# Nanobody design against a YCII-related domain protein

The target was a YCII-related domain-containing protein from Actinomycetaceae, of which this sequence may be one domain: MSYMCSIVKRQFNWHYEAMSLYMIEYTYDHSLESLIQSFRPAHRQFLRDLHSRGIVVASGFLRDRGENDALIILRANSAQDVFKILADDPFALQGFVETCKIREWVPTIGFGAEGFDTEFPFS

The starting binder was a nanobody (VHH): QLQLVESGGGLVQAGGSLRLSCTASGSTFVAGWFRQGPGKEREFVAYINLRGGSPYYADSVKGRFTISRDNAKNTLYLQMNSLKSEDTAVYYCAAKSLPTFQGKVWGKGTRVTVSS

Co-folded model of the target and the binder:
């Protein structure tokens, strides 16, 4: 199998724009906490809409630093696609997000890991 | 890299007015004013999204301060009216140049002293 052929046909479902899971860590600008709180309903609705479409798998708070940041798990074709999907987040549009780390995530162990519609990446 | 330069700070009597300016070296999509009073943490004052919508203000300055923007000059203004002694602070401009998930760039600040 050629290098180009392997890339194009990575996994069984690539022809249907096979989706991967991505983890996204938001770090917020907490100097704007009052504004963040006022926009949180719109942000939550944005995430609920993506969840209803099967794009967002889970979203929740990160609380280990005494302030609430966020972790989002979603399905996308690439990290670039994740960025495009999240560009319409009210929090992104208002500039409340200070850092955004996007990493492909391949669940291997845990409740429901076998139910994820992703393929195991080559090592 | 985006750079921000504030100006317009100074000494002013209570009840007076002052206009601060912040000139950016490039395009911004959100920008705001923050301040740090003596012995206090930096706090939000005013914020504007250059894609539109109404400006946002801290409750302590609402009705007295007005944020505005001159897009042709890449300059953000803070009109401060009815100044009080508690408005004494170093005022900072902060902005983001792109809708990317990056931290704000900060100016060096301009000092405002309101005397009674």
């Amino acid at each position: 199998m050629s290098y180009m052929c392997s890339i194009v046909k990575r996994q069984f479902n690539w022809h249907y724009e096979a989706m991967s899971l991505y983890m996204i860590e938001y770090t917020y600008d907490h100097s704007l906490e009052s504004l963040i709180q006022s926009f949180r309903p719109a942000h939550r609705q944005f995430l609920r809409d993506l969840h209803s479409r099967g794009i967002v798998v889970a979203s929740g708070f990160l609380r280990d630093r005494g302030e609430n940041d966020a972790l989002i798990i979603l399905r996308a074709n690439s990290a670039q696609d994740v960025f495009k999907i999240l560009a319409d987040d009210p929090f992104a549009l208002q500039g409340f997000v200070e850092t955004c780390k996007i990493r492909e995530w391949v669940p291997t162990i845990g409740f429901g890991a076998e139910g994820f519609d992703t393929e195991f990446p080559f090592s | 890299q985006l750079q921000l330069v504030e100006s317009g700070g100074g000494l002013v009597q209570a009840g007076g007015s002052l206009r601060l300016s912040c000139t950016a070296s490039g395009s911004t999509f959100v920008a705001g004013w923050f301040r740090q009073g003596p012995g206090k943490e930096r706090e939000f004052v005013a914020y504007i999204n250059l894609r539109g919508g109404s400006p946002y203000y801290a409750d302590s300055v609402k009705g007295r301060f007005t944020i505005s923007r001159d897009n042709a000059k890449n300059t953000l203004y803070l009109q401060m009216n009815s100044l009080k002694s508690e408005d004494t602070a170093v005022y900072y401009c902060a902005a983001k140049s792109l809708p990317t998930f990056q931290g704000k760039v900060w100016g060096k600040g301009t000092r405002v002293t309101v005397s009674s």

The site on the target combined nonpolar helix residues such as L35, F39, F83 and A92, loop residues including D29, L32 and G95 to V97, and the strand residues E98 and C100. Numbering is sequential along each chain and follows no antibody scheme.

All structures and changes in binding came from calculation, not experiment. Each step mutated the working design, the best one so far, and was compared with it.

## F29Y + G103N

F29Y + G103N left the ranking essentially unchanged and was not kept. Binder F29 had only grazed target A92, L93 and G95, whereas the tyrosine packed against L93 and hydrogen-bonded to its backbone. Binder position 103 brushed target E98 before and after. The added contacts brought no net predicted gain.

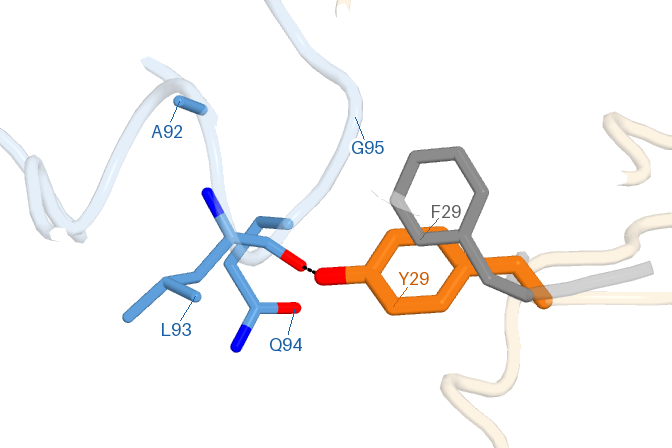
F29Y beside target A92 to G95, with the old side chain in gray, the new one in orange and target residues in blue. These views use one predicted model apiece and draw its polar contacts as dashes; only those that persist from model to model count as bonds in the text.

## T100L

T100L was predicted to stabilize the complex and entered the working design. The threonine had made no lasting contact, but the leucine packed against target F83, L86, A92 and V97. Covering this nonpolar patch probably outweighed the loss of a hydrogen bond from binder K96 to the backbone of target G95.

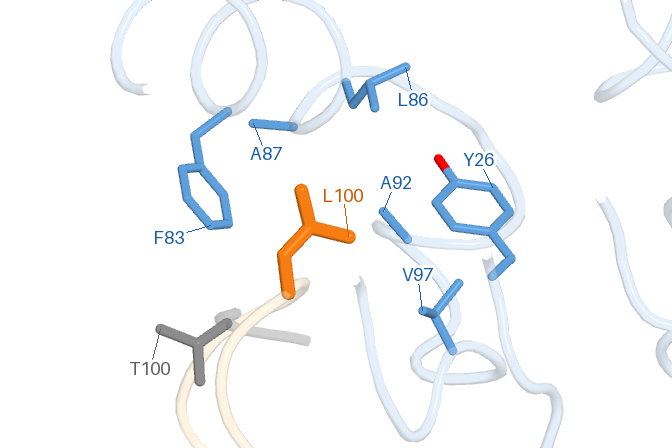
T100L among target F83, L86, A87, A92 and V97.

## P99K + L100Y

P99K + L100Y was strongly disfavored by the calculation and discarded. Binder P99 had rested on target A92, and binder L100 on the surrounding nonpolar patch. The variant could not be placed reliably, so its contacts were unknown. A charge or a bulky ring may have fitted poorly there.

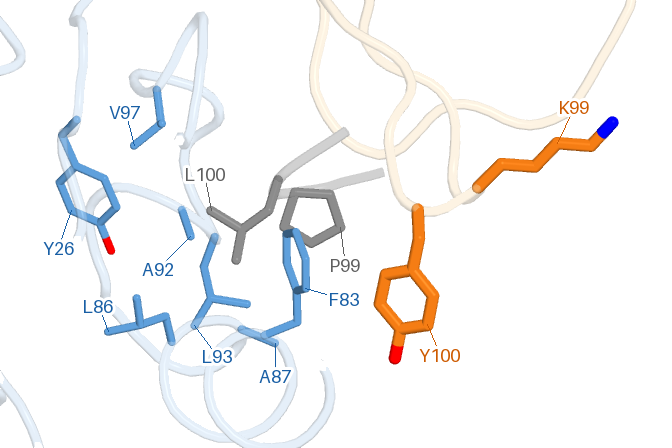
P99K + L100Y laid onto the earlier pose, near target F83, L86, A92 and V97.

## Y47R + K104N

Y47R + K104N ranked far lower and was dropped. Binder Y47 had lain against target L32, L35 and F96 while hydrogen-bonding to the Q94 backbone, and binder K104 had formed salt bridges with target D29 and E98. No dependable pose emerged. Putting a charge among nonpolar residues, or removing one beside acidic residues, could each have contributed.

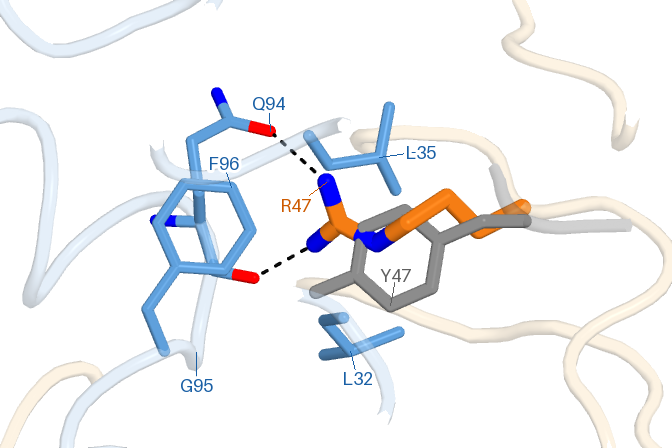
Y47R with target L32, L35, Q94 and F96.

## Y56V + K96Q

Y56V + K96Q was computed to be highly unfavorable, so the working design stood. Binder Y56 had covered target L35 and F39, while binder K96 had touched target G95 and hydrogen-bonded to the V97 backbone. The variant's position was uncertain, but the shorter side chains may have fallen short of these partners.

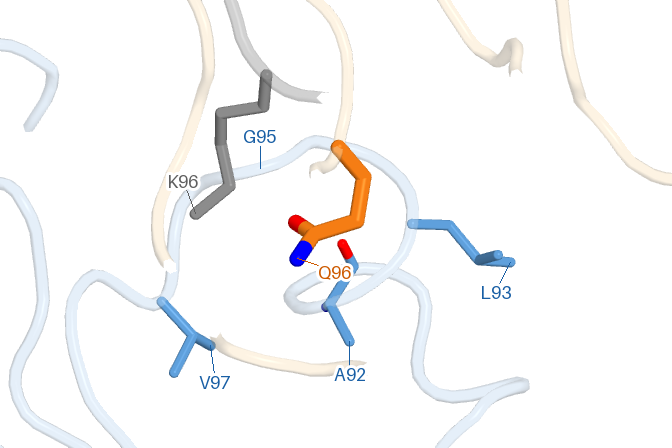
K96Q near target A92, L93, G95 and V97.

## L100G + K104S

L100G + K104S was predicted to destabilize the complex severely and was rejected. Glycine had no side chain to replace the leucine against target F83, L86, A92 and V97, and serine had no charge to pair with target D29 and E98. Either loss could explain the result, though there was no trustworthy structure to check.

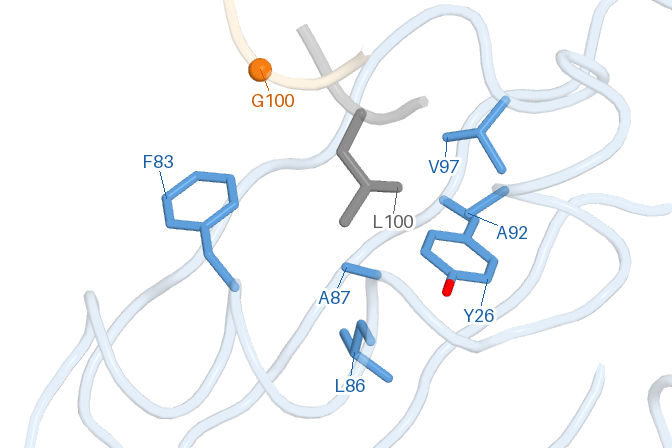
L100G laid onto the earlier pose, among target F83, L86, A92 and V97.

## R51W + G103Y

The calculation heavily disfavored R51W + G103Y, and neither mutation was kept. Binder R51 had lacked a steady partner, and binder G103 had only skimmed target E98. These sparse contacts did not explain the drop, and the variant's binding mode was unresolved.

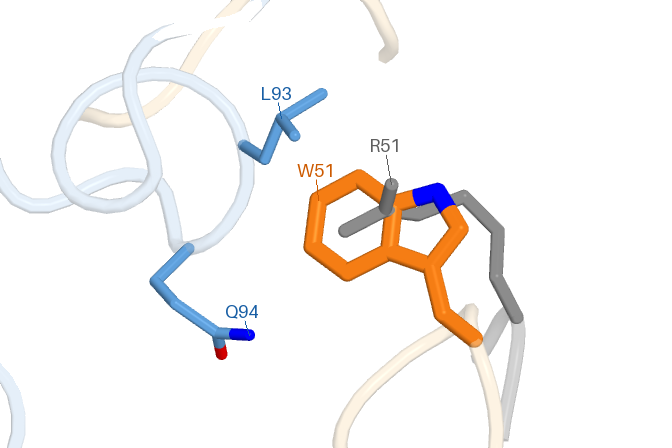
R51W laid onto the earlier pose, beside target L93 and Q94.

## F29S + F101H

F29S + F101H ranked lower and was set aside. In the working design, binder F29 had packed against target G95, and binder F101 had lightly touched target E98. The new interface could not be modelled with confidence. Trading phenyl rings for more polar groups may have reduced the nonpolar surface available for burial.

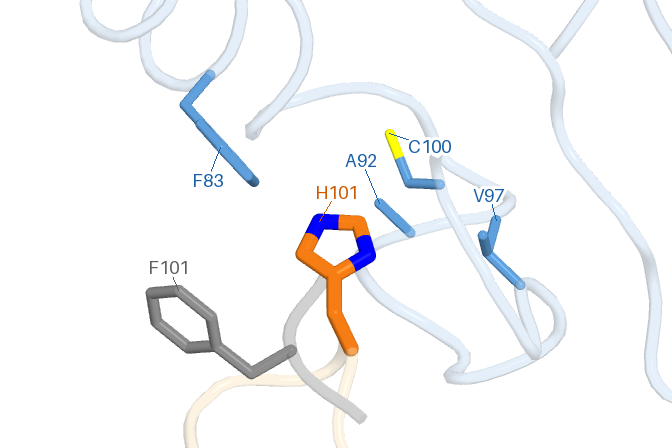
F101H with target F83, A92, V97 and C100.

## Q102T + G103R

Q102T + G103R was computed to be favorable and became the working design. Both original residues had made only glancing contact with target E98. Binder R103 now packed against E98 and formed a salt bridge with it, while binder T102 grazed target V97 and E98.

Elsewhere, binder K96 regained its hydrogen bond to the target G95 backbone, and binder K104 exchanged its salt bridge with target E98 for a hydrogen bond to target S31. Binder L100 lost its packing against target L86 and V97. The new charge pair plausibly helped, but neither mutation was tested alone.

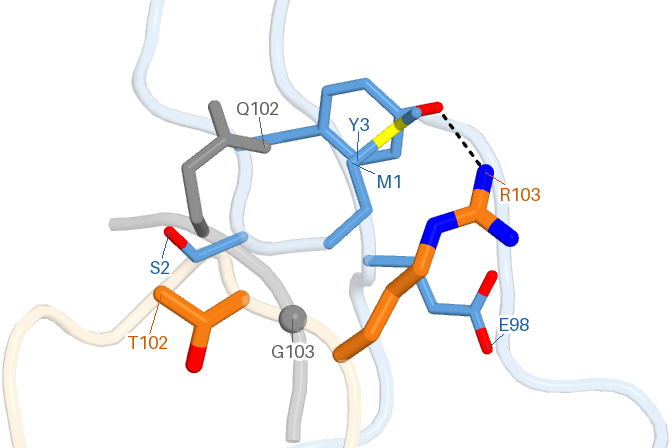
Q102T + G103R near target M1, S2, Y3 and E98.

## G52L + P99V

With G52L + P99V the design ranked higher, and both mutations were carried forward. Binder L52 just reached target Q94, where the glycine had made no stable contact. Binder position 99 had no steady partner immediately before or after this step. The contacts offered little explanation for the gain.

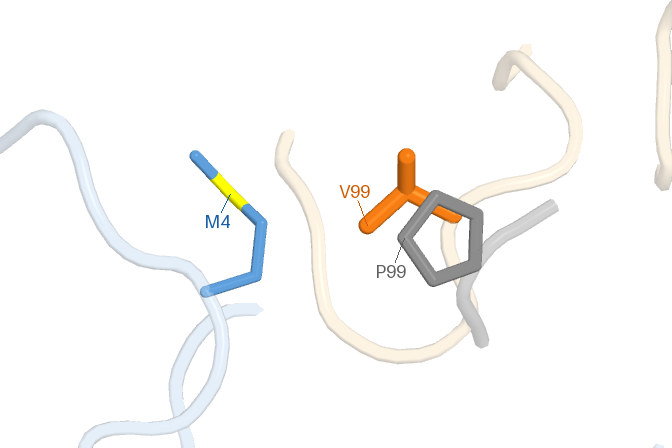
P99V with target M4.

## R51Y + R103H

R51Y + R103H was predicted to destabilize the complex greatly and was not adopted. Binder position 51 still had no consistent contact. At binder position 103, histidine offered target E98 a hydrogen bond in place of arginine's packing and salt bridge. Binder N49 also lost a hydrogen bond to target Q94, and binder L100 its packing against target A92. Histidine is shorter and mostly neutral, so losing the charge pair was a plausible cause, although R51Y may have contributed.

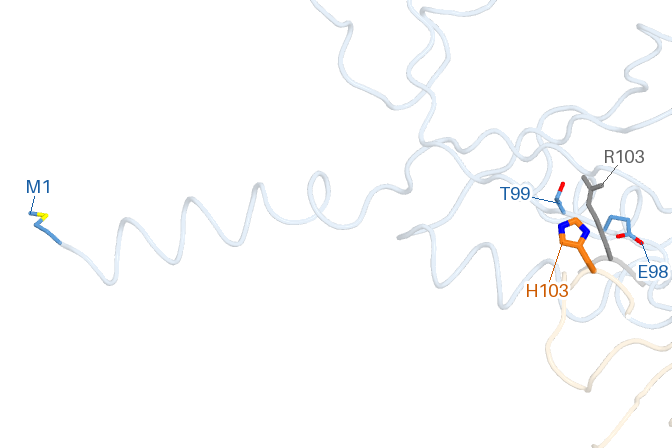
R103H beside target M1, E98 and T99.

## Y56N + L100P

Y56N + L100P was disfavored by the calculation and dropped. Binder N56 still lay against target L35 and F39. Binder P100, however, merely brushed target F83, where the leucine had packed against A87 and A92, and the hydrogen bond from binder N49 to target Q94 disappeared. Poorer nonpolar coverage at either position, or proline's restricted backbone, may have been responsible.

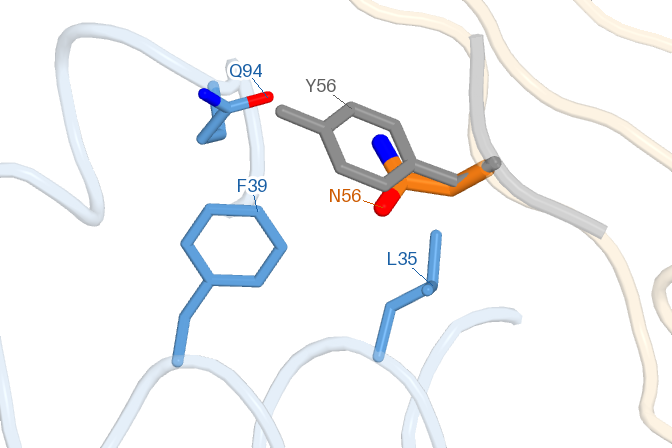
Y56N with target L35, F39 and Q94.

## F101L

On its own, F101L ranked far lower, so the phenylalanine stayed. Its ring had packed against target F83, A92, V97 and C100. Leucine kept F83 and C100 and reached target T99, but gave up A92 and V97. Binder V99 and L100 picked up those residues, respectively, without rescuing the design. This suggested that the site needed the ring's size and flat shape as well as its hydrophobicity.

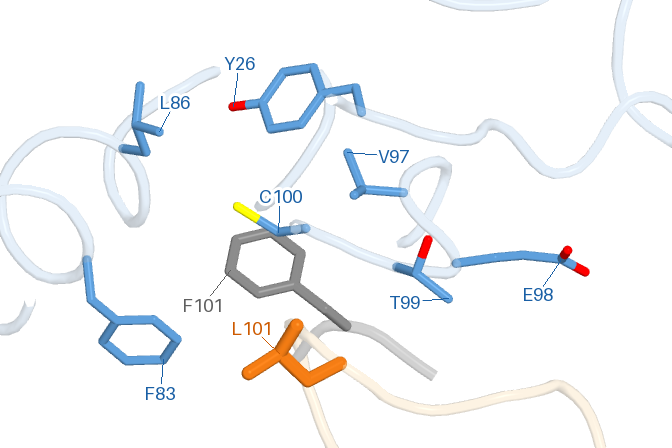
F101L among target F83, V97, T99 and C100.

## R51V + R103K

R51V + R103K was computed to be very unfavorable and was discarded. Binder R51 had held no regular contact, whereas binder R103 had paired with target E98. The variant gave no reliable pose. Lysine retained the positive charge, so arginine's reach and broad guanidinium group may have mattered. However, every variant that replaced binder R51 also fell sharply, leaving the cause open.

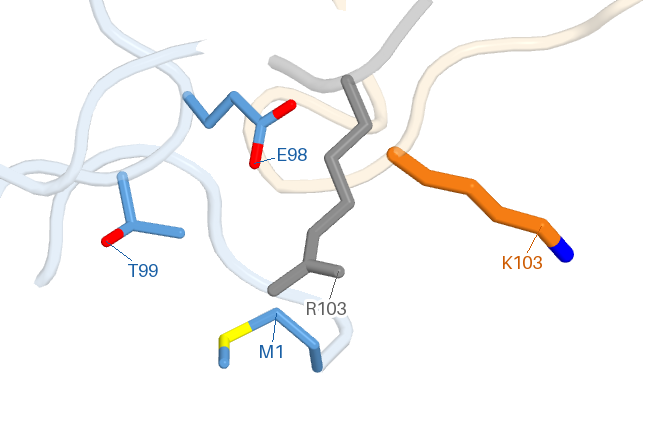
R103K laid onto the earlier pose, near target M1, E98 and T99.

## V30I + F101T

V30I + F101T was predicted to destabilize the complex by a wide margin and was rejected. Binder V30 had skimmed target Q94 and G95, while binder F101 had sat against target F83, A92, V97 and C100. The new contacts could not be established. A small polar threonine probably could not replace the ring, consistent with F101L, though V30I was not tested separately.

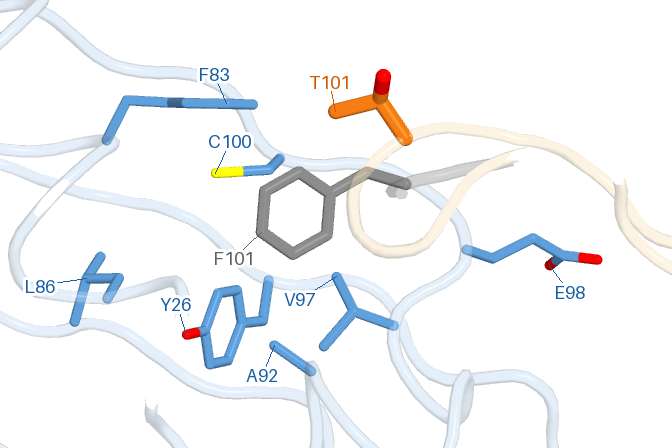
F101T among target F83, A92, V97 and C100.

## P55T + L98T

The calculation favored P55T + L98T, and the pair joined the working design. Neither binder position engaged the target steadily before or after, so contacts did not account for the gain. An indirect effect on loop shape was possible.

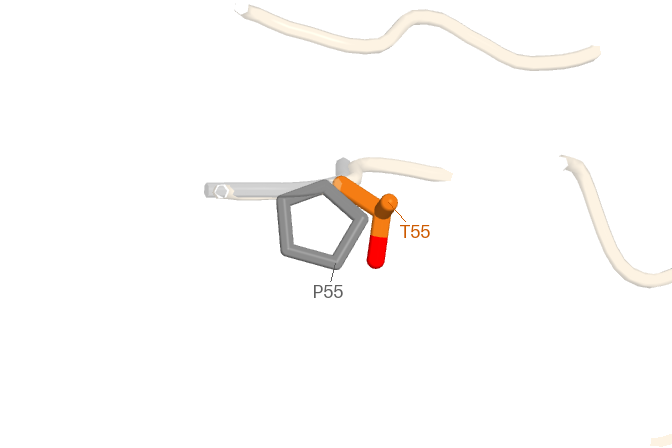
P55T, with no target residue close enough to be drawn.

## The final design

The best design carried G52L + P55T + L98T + P99V + T100L + Q102T + G103R. It ranked far higher than the start, and its interface was predicted with confidence.

Final sequence: QLQLVESGGGLVQAGGSLRLSCTASGSTFVAGWFRQGPGKEREFVAYINLRLGSTYYADSVKGRFTISRDNAKNTLYLQMNSLKSEDTAVYYCAAKSTVLFTRKVWGKGTRVTVSS

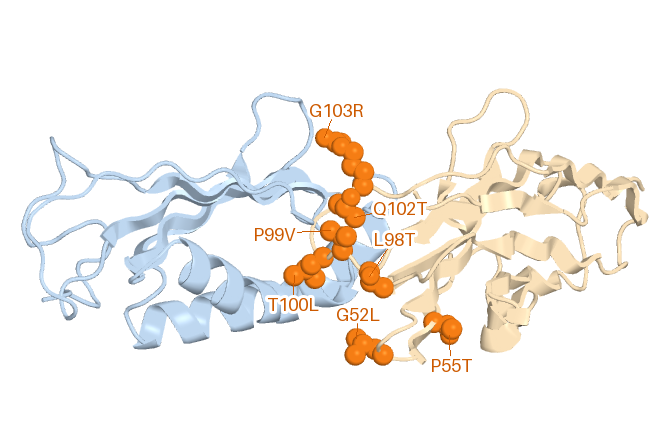
The whole final complex, with the target in pale blue, the binder in pale orange and side chains that differ from the start as orange spheres.

## What this target wants from a binder

The predictions favored nonpolar side chains against the patch around target F83, A92 and V97. The clearest evidence came from single mutations: leucine outranked threonine at binder position 100, and phenylalanine far outranked leucine at 101. Binder F34, F44, Y47 and Y56 covered another nonpolar patch, formed by target L32, L35, F39 and F96. Aromatic residues seemed to suit it, although binder F34 and F44 were never varied.

Positive side chains were favored near the target's acidic residues, with binder R103 facing target E98 and binder K104 facing target D29. Binder Y47, N49, K96 and T102 hydrogen-bonded to the target backbone between L93 and E98, and binder F29 and V30 packed along the same stretch.

The calculations argued against shrinking binder F101, placing glycine, proline or tyrosine at binder position 100, and replacing binder Y47, R51, Y56, K96, R103 or K104. Except for F101L, these warnings came from paired mutations, so the share of each position remained uncertain.